# Reshaping a nanobody interface with prefoldin subunit 6

The target is prefoldin subunit 6 from Pneumocystis, possibly a single domain of it: MSLESKLEKKLNSQLQENKLVQKEFSILENEAVIYKLTGPVLVKQEKSEAILNVEKRLEYIETEIKRLETQIKKHNKTLEEQKLDITKLQNQL

The starting binder is a nanobody: QVQLQESGGGLVQAGGSLRLSCAASGGIFSILYMAWFRQAPGKAREFAAGINLGYGSTDYEDSVKGRFTISRDNAKNTMYLQMNSLKPEDTAVYYCAALTTEGPGGYMTIDSWNYWGKGTQVTVSS

Predicted starting complex, target first:
Amino acid sequence: MSLESKLEKKLNSQLQENKLVQKEFSILENEAVIYKLTGPVLVKQEKSEAILNVEKRLEYIETEIKRLETQIKKHNKTLEEQKLDITKLQNQL
Amino acid sequence: QVQLQESGGGLVQAGGSLRLSCAASGGIFSILYMAWFRQAPGKAREFAAGINLGYGSTDYEDSVKGRFTISRDNAKNTMYLQMNSLKPEDTAVYYCAALTTEGPGGYMTIDSWNYWGKGTQVTVSS
């Protein structure tokens, strides 16, 4: 499994996790309190900033997945072209 | 399964003290963080104090800081909340809660806590 494929799996896992966070935030009452467990401590989060930060993280992750998928597709196309070139050379012999 | 049982609630005059206990049993080795939540009449249940069972660090809501002290006895698997200088505003049902898994992205709301005691009433009279 290539490094690109491993990174894509990690990014997809992060995408799913952050989508769950966004879904949980969307049903919160106005009085609901958000905390984040940061290392050993529980840190109170300002709700509107937490929502915005998750939205920005989702946008970043989605962009990185798209870029990585493009690179994987380009790499696979190059490998297929090299495979065809080898086949052509074998047939000329 | 984690099971939690609170005790030590009651009626006390303003300025007084109470000590709450939360005994934990069952799958206690999976617990990451234990907390006291409280729910005043007509209000949402809110975090008051907690302790990280791995690191021993403690966290307090601003309104109780300096007055409440959380501690634990690992031999008895019991968490304590020492409540001093009690105010009528501290009147609430106090719940013990345990966290075994962080919420998604490390974010926590009330729903992230999967294990709860039944609660113990604390009433502070003026």
């Amino acid at each position: 499994m290539s490094l690109e494929s491993k990174l894509e799996k990690k990014l997809n896992s992060q995408l799913q996790e952050n989508k769950l966070v966004q879904k949980e935030f969307s049903i919160l009452e106005n009085e609901a309190v958000i905390y984040k467990l940061t290392g050993p401590v529980l840190v109170k989060q300002e709700k509107s900033e937490a929502i915005l930060n998750v939205e920005k993280r989702l946008e970043y992750i989605e962009t990185e997945i798209k870029r990585l998928e493009t690179q994987i597709k380009k790499h696979n196309k190059t490998l297929e072209e090299q495979k065809l070139d080898i086949t052509k050379l074998q047939n000329q012999l | 399964q984690v099971q939690l049982q609170e005790s030590g609630g009651g009626l006390v005059q303003a300025g007084g003290s109470l000590r709450l206990s939360c005994a934990a049993s069952g799958g206690i080795f999976s617990i990451l963080y234990m907390a006291w939540f409280r729910q005043a009449p007509g209000k949402a249940r809110e975090f008051a104090a907690g302790i990280n069972l791995g690191y021993g660090s403690t966290d307090y809501e601003d309104s109780v800081k300096g007055r409440f002290t959380i501690s634990r006895d690992n031999a008895k698997n019991t968490m304590y909340l020492q409540m001093n200088s009690l105010k009528p505003e501290d009147t609430a049902v106090y719940y013990c809660a345990a966290l075994t898994t962080e919420g998604p992205g490390g974010y926590m709301t009330i729903d992230s806590w999967n294990y709860w005691g039944k609660g113990t009433q604390v009433t502070v009279s003026s």

Numbering runs sequentially along each chain. The site combines a helical face bearing target E17, V21, E24 and F25 with two strands carrying Y35, L37 and L42, joined by a loop at G39 and P40. The binder's CDR3 spans helices and strand edge, CDR2 meets the loop, and CDR1 and the framework lie against the strands. All structures and outcomes here are computed, not measured.

## 1. P104R + G106K + M108F

In CDR3, P104 rests against target L20, V21 and E24, while G106 and M108 form backbone hydrogen bonds with target L37 and Y35, respectively. Swapping in these replacements is predicted to weaken binding. No reliable pose emerges; added bulk may disturb the backbone pairing, but no single replacement can be blamed.

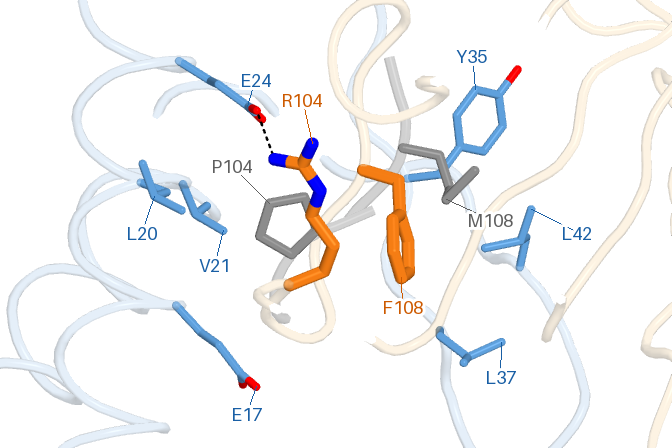
M108F and P104R near target V21, E24 and Y35, with old side chains gray, new ones orange and target residues blue. Dashes in these pictures mark polar contacts in a single prediction; a bond that most other predictions lack is treated as absent in the text.

## 2. P104S + G105N

Next to P104 on the helical face, the binder's G105 backbone hydrogen-bonds to target E17. The variant loses predicted affinity and cannot be placed with confidence. Proline and glycine have unusual backbone preferences, so replacing both could reshape this stretch of CDR3.

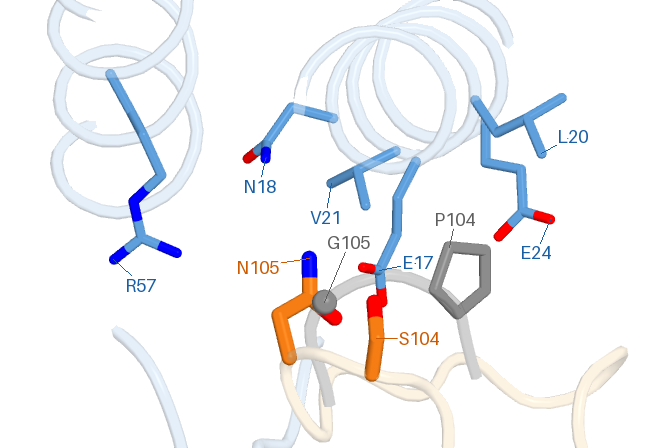
P104S + G105N laid onto the earlier pose, near target E17, L20 and V21.

## 3. Y33L

Y33 in CDR1 covers target L37 and L42. The variant is expected to bind about as strongly as the starting design, which remains the current lead. Leucine retains the target L37 contact and binder M108 picks up L42, perhaps compensating for the missing ring.

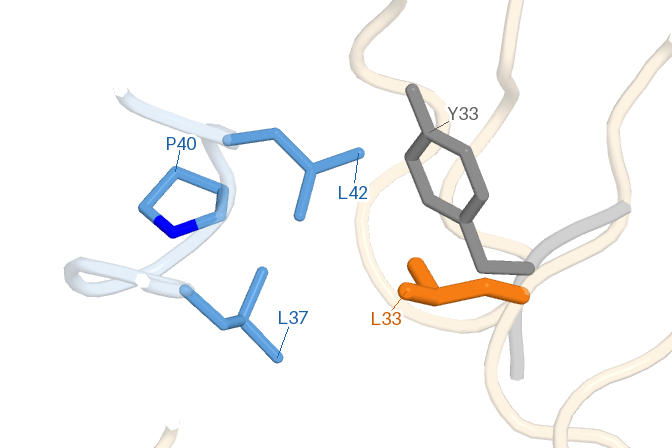
Y33L beside target L37, P40 and L42.

## 4. G105D + Y107D

G105 bonds to target E17, and nearby Y107 nestles among target V21, F25, K36 and V54. The modelled interface is far less stable, with no dependable pose. Aspartates probably suit neither the acidic neighbour nor the largely hydrophobic pocket.

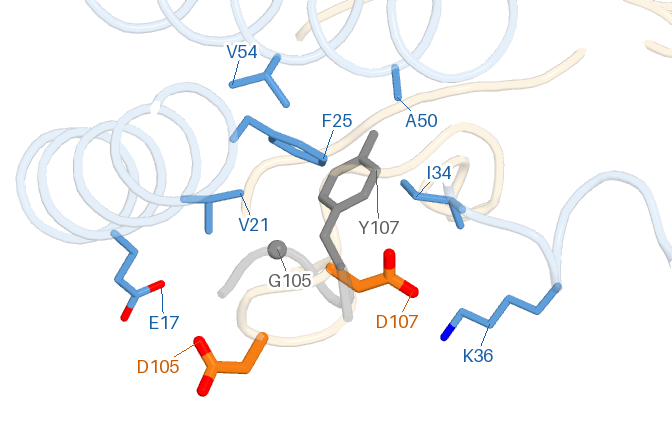
G105D + Y107D among target E17, F25, K36 and V54.

## 5. Y33F + N52H + Y107K

All three CDRs change: Y33 touches the target's strand leucines, N52 bonds to the backbone of target P40, and Y107 occupies the pocket. Predicted affinity falls sharply, and the pose is uncertain. Burying a lysine charge is a plausible cost, though the other replacements may contribute.

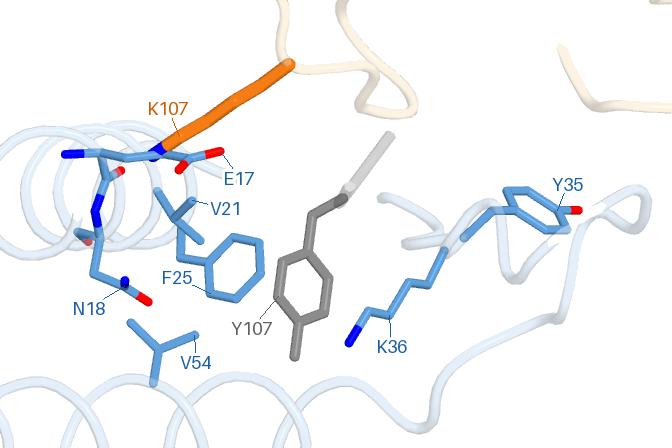
Y107K laid onto the earlier pose, near target V21, F25 and K36.

## 6. L99T + M108W

In CDR3, L99 grazes target L37 and M108 lies against target Y35. These replacements are expected to leave a weaker binder. No convincing pose shows why, although tryptophan may be too large beside the paired backbones.

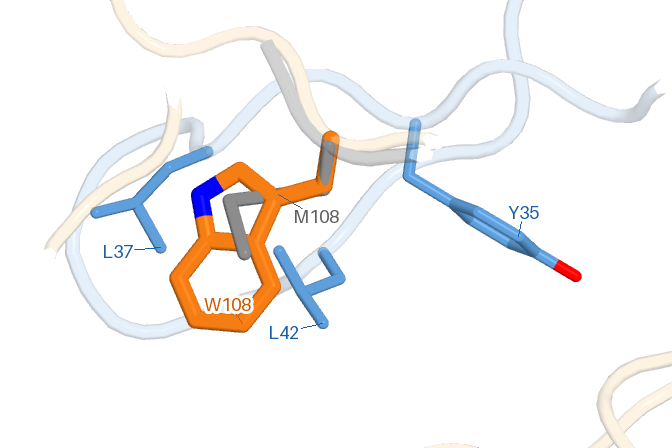
M108W beside target Y35, L37 and L42.

## 7. S30N + P104R

S30 in CDR1 makes no lasting contact, whereas P104 meets target L20, V21 and E24. The variant gains predicted affinity and becomes the current lead. R104 lies along target E17 and L20, and the binder's G105 backbone gains a bond to target R57. Since N30 stays clear of the target, arginine near an acidic surface is the likelier contributor. Its presence in design 1 suggests that the trouble there lay with G106K or M108F.

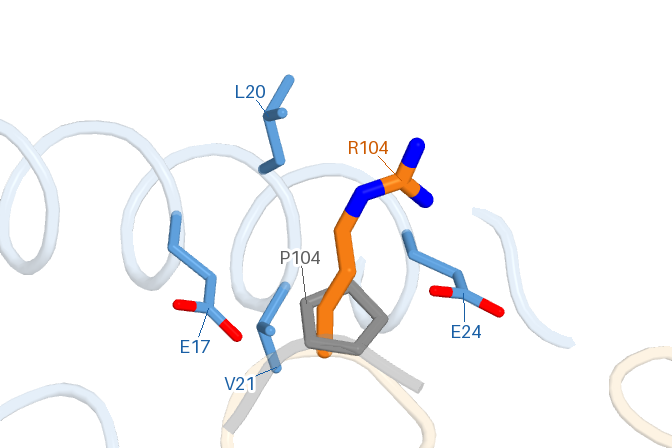
P104R against target E17, L20, V21 and E24.

## 8. Y107F + W113F

Y107 now contacts target F25, I34, Q45, A50 and V54, while W113, late in CDR3, brushes target L42. The variant is predicted to bind less strongly than the current lead, and its placement is unreliable. The tyrosine hydroxyl may matter, or the tryptophan may support the loop.

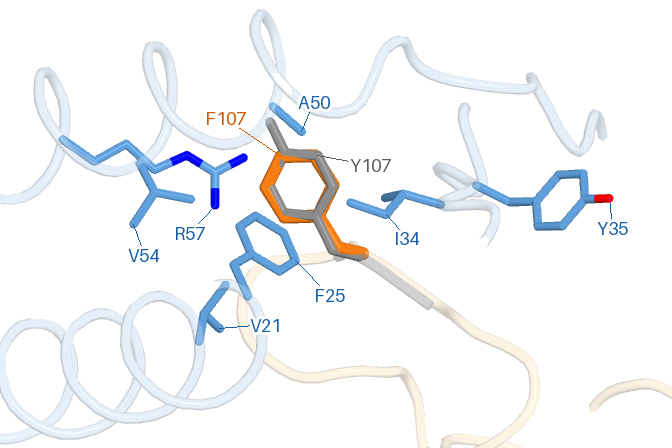
Y107F among target F25, I34, A50 and V54.

## 9. Y33S + Y55I

Y33 covers target L37 and L42, and Y55 in CDR2 leans on target P40. The computed interface is much less stable, without a trustworthy pose. Leucine was tolerated at binder position 33, so serine may be too small and polar; losing the ring against proline could also hurt.

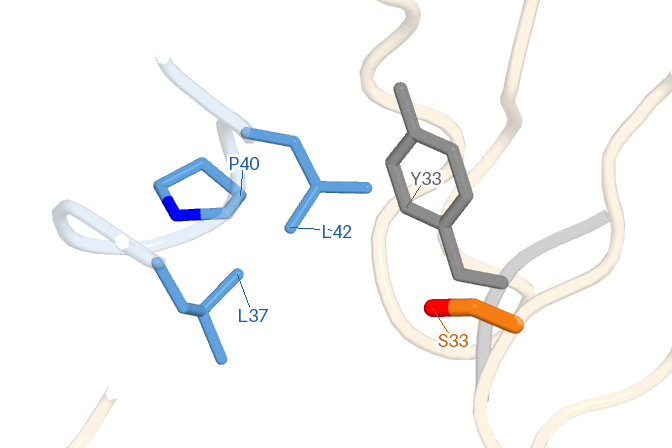
Y33S beside target L37, P40 and L42.

## 10. M108V

Besides its backbone bond, M108 touches target Y35, K36, L37 and L42. Predicted affinity rises, and this design becomes the current lead. Valine keeps the bond to target Y35 but packs only against L42, which binder W113 now also engages. The gain belongs to this one replacement, perhaps because a compact aliphatic residue sits more easily against the strands than flexible methionine.

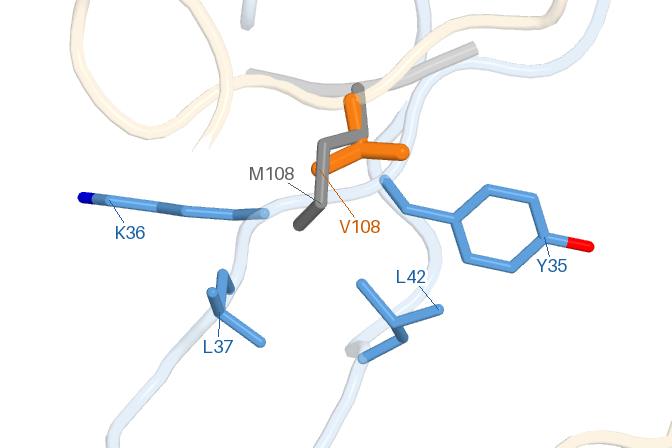
M108V against target Y35, K36, L37 and L42.

## 11. Y33W + R104L + S112A

Y33 touches target L42, R104 meets target L20 and V21, and S112 in CDR3 skims target E24. Swapping in all three is predicted to weaken binding greatly. With the pose unresolved, crowding at 33 and loss of charge at 104 are only candidate explanations.

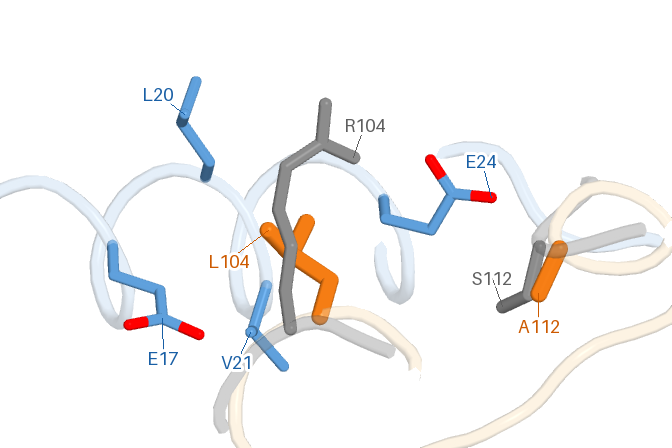
R104L and S112A near target E17, L20, V21 and E24.

## 12. F29S + V108L + D111G

F29 in CDR1 has no steady partner, V108 pairs with target Y35 and touches L42, and D111 in CDR3 sits near target E24. The variant gains modelled affinity, and all three replacements carry forward. L108 keeps the backbone bond and packs against target Y35, while S29 and G111 make no stable contact. Relief of repulsion between binder D111 and target E24 is an appealing explanation, though it is not isolated.

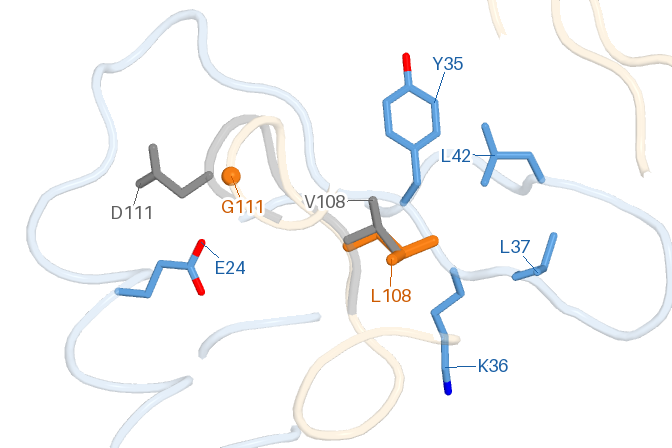
V108L and D111G near target E24, Y35 and L42.

## 13. E102L + R104P + T109N

Within CDR3, E102 grazes target L37, R104 lies along target E17, L20 and V21, and T109 hydrogen-bonds to target E24. The variant is expected to bind less strongly than the current lead. L102 packs against target L37 and proline still covers the helix, but N109 shifts to target L28 and binder G105 loses its bond to R57. The added packing apparently fails to repay the lost polar interactions.

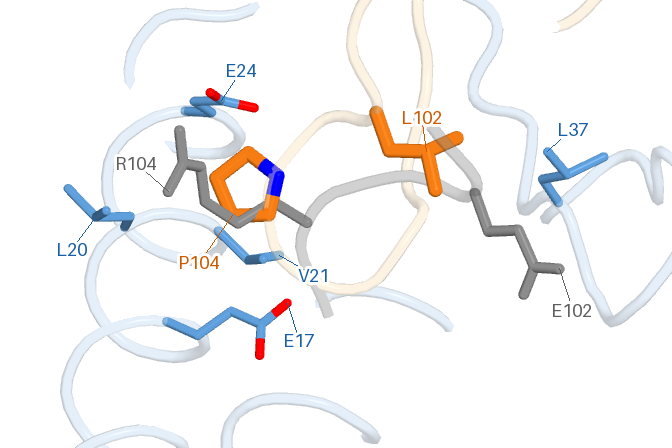
R104P and E102L near target E17, V21, E24 and L37.

## 14. T101D + W113M

Both CDR3 positions are peripheral: T101 has no steady contact and W113 only brushes target L42. The modelled interface is more stable, making this the current lead. Neither new residue holds the target, so the effect is probably indirect. Binder L99 gains contact with target L37, G103 bonds to target N18, and N52 switches its bond from target P40 to G39, although D59 loses its bond to target L42.

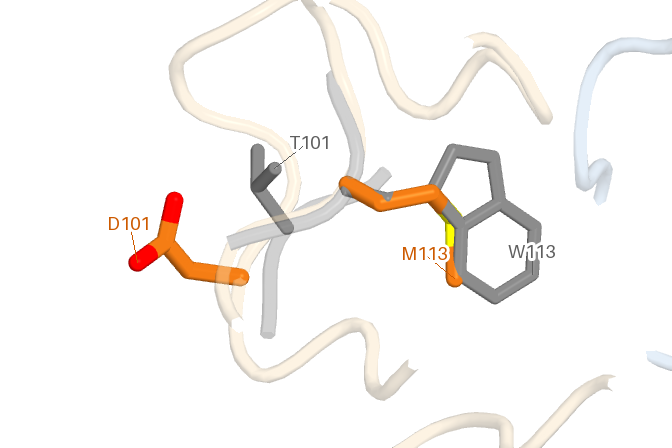
T101D + W113M, with the old binder laid onto the new pose and no target residue close enough to draw.

## 15. R104K + Y107L

R104 now forms a salt bridge with target E17, and Y107 fills its pocket while hydrogen-bonding to target Q45 and N53. Predicted affinity falls. Lysine touches target E17 and V21 without the bridge, and leucine retains only target F25 and K36. Charge and hydrophobicity alone seem insufficient to replace the original reach and hydrogen bonding.

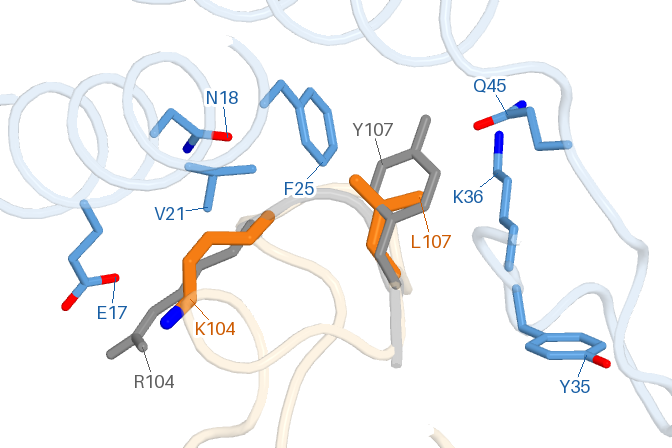
R104K + Y107L near target E17, F25, K36 and Q45.

## 16. Y55F + G105M

Y55 rests on target G39 and P40, and the G105 backbone now bonds to target K36. These replacements are expected to leave a weaker binder. F55 keeps the loop contacts, whereas M105 trades the bond for packing against target N53, V54 and R57. Binder Y33 and L99 lose target L42 and L37, respectively, suggesting that methionine shifts how the binder sits.

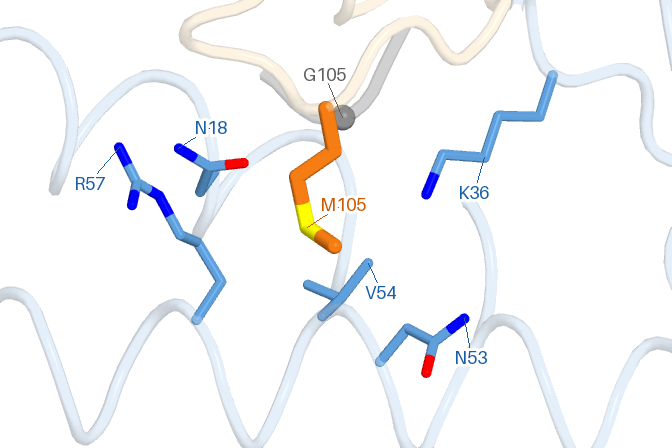
G105M among target K36, N53, V54 and R57.

## The resulting binder

Design 14 is the best overall and is predicted to bind far better than the start. It carries F29S + S30N + T101D + P104R + M108L + D111G + W113M, and its interface is modelled with confidence.

Its sequence is: QVQLQESGGGLVQAGGSLRLSCAASGGISNILYMAWFRQAPGKAREFAAGINLGYGSTDYEDSVKGRFTISRDNAKNTMYLQMNSLKPEDTAVYYCAALTDEGRGGYLTIGSMNYWGKGTQVTVSS

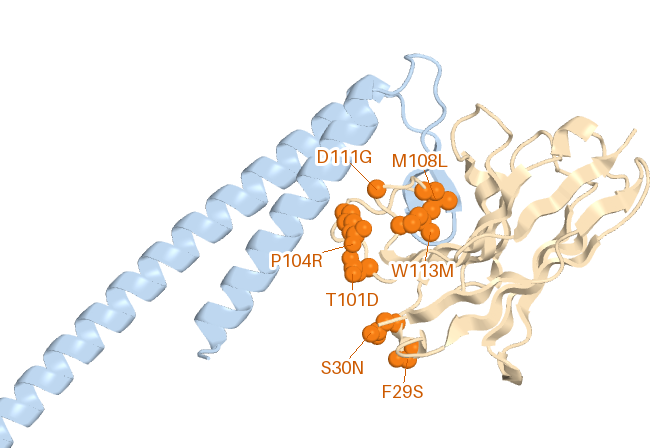
The final complex, with the target pale blue, the binder pale orange and side chains that differ from the start as orange spheres.

## What this target wants

The predictions favor a CDR3 whose backbone pairs with target L37 and Y35 through G106 and an aliphatic residue, valine or leucine, at 108. Tyrosine at 107 supplies a ring for the pocket around target F25 and hydrogen bonds to Q45 and N53. Facing the acidic helix, they favor arginine at 104 for target E17, with T109 and the backbones of I110 and G111 bonding to target E24. Outside CDR3, binder F47 and tyrosine or leucine at 33 cover the strands, while N52, Y55 and S57 hold the target loop.

The predictions argue against replacing binder G105, G106 or Y107, placing an aromatic residue at 108, or setting an acid beside target E24. Each of these cautions rests on combined replacements, so none is established for one position alone.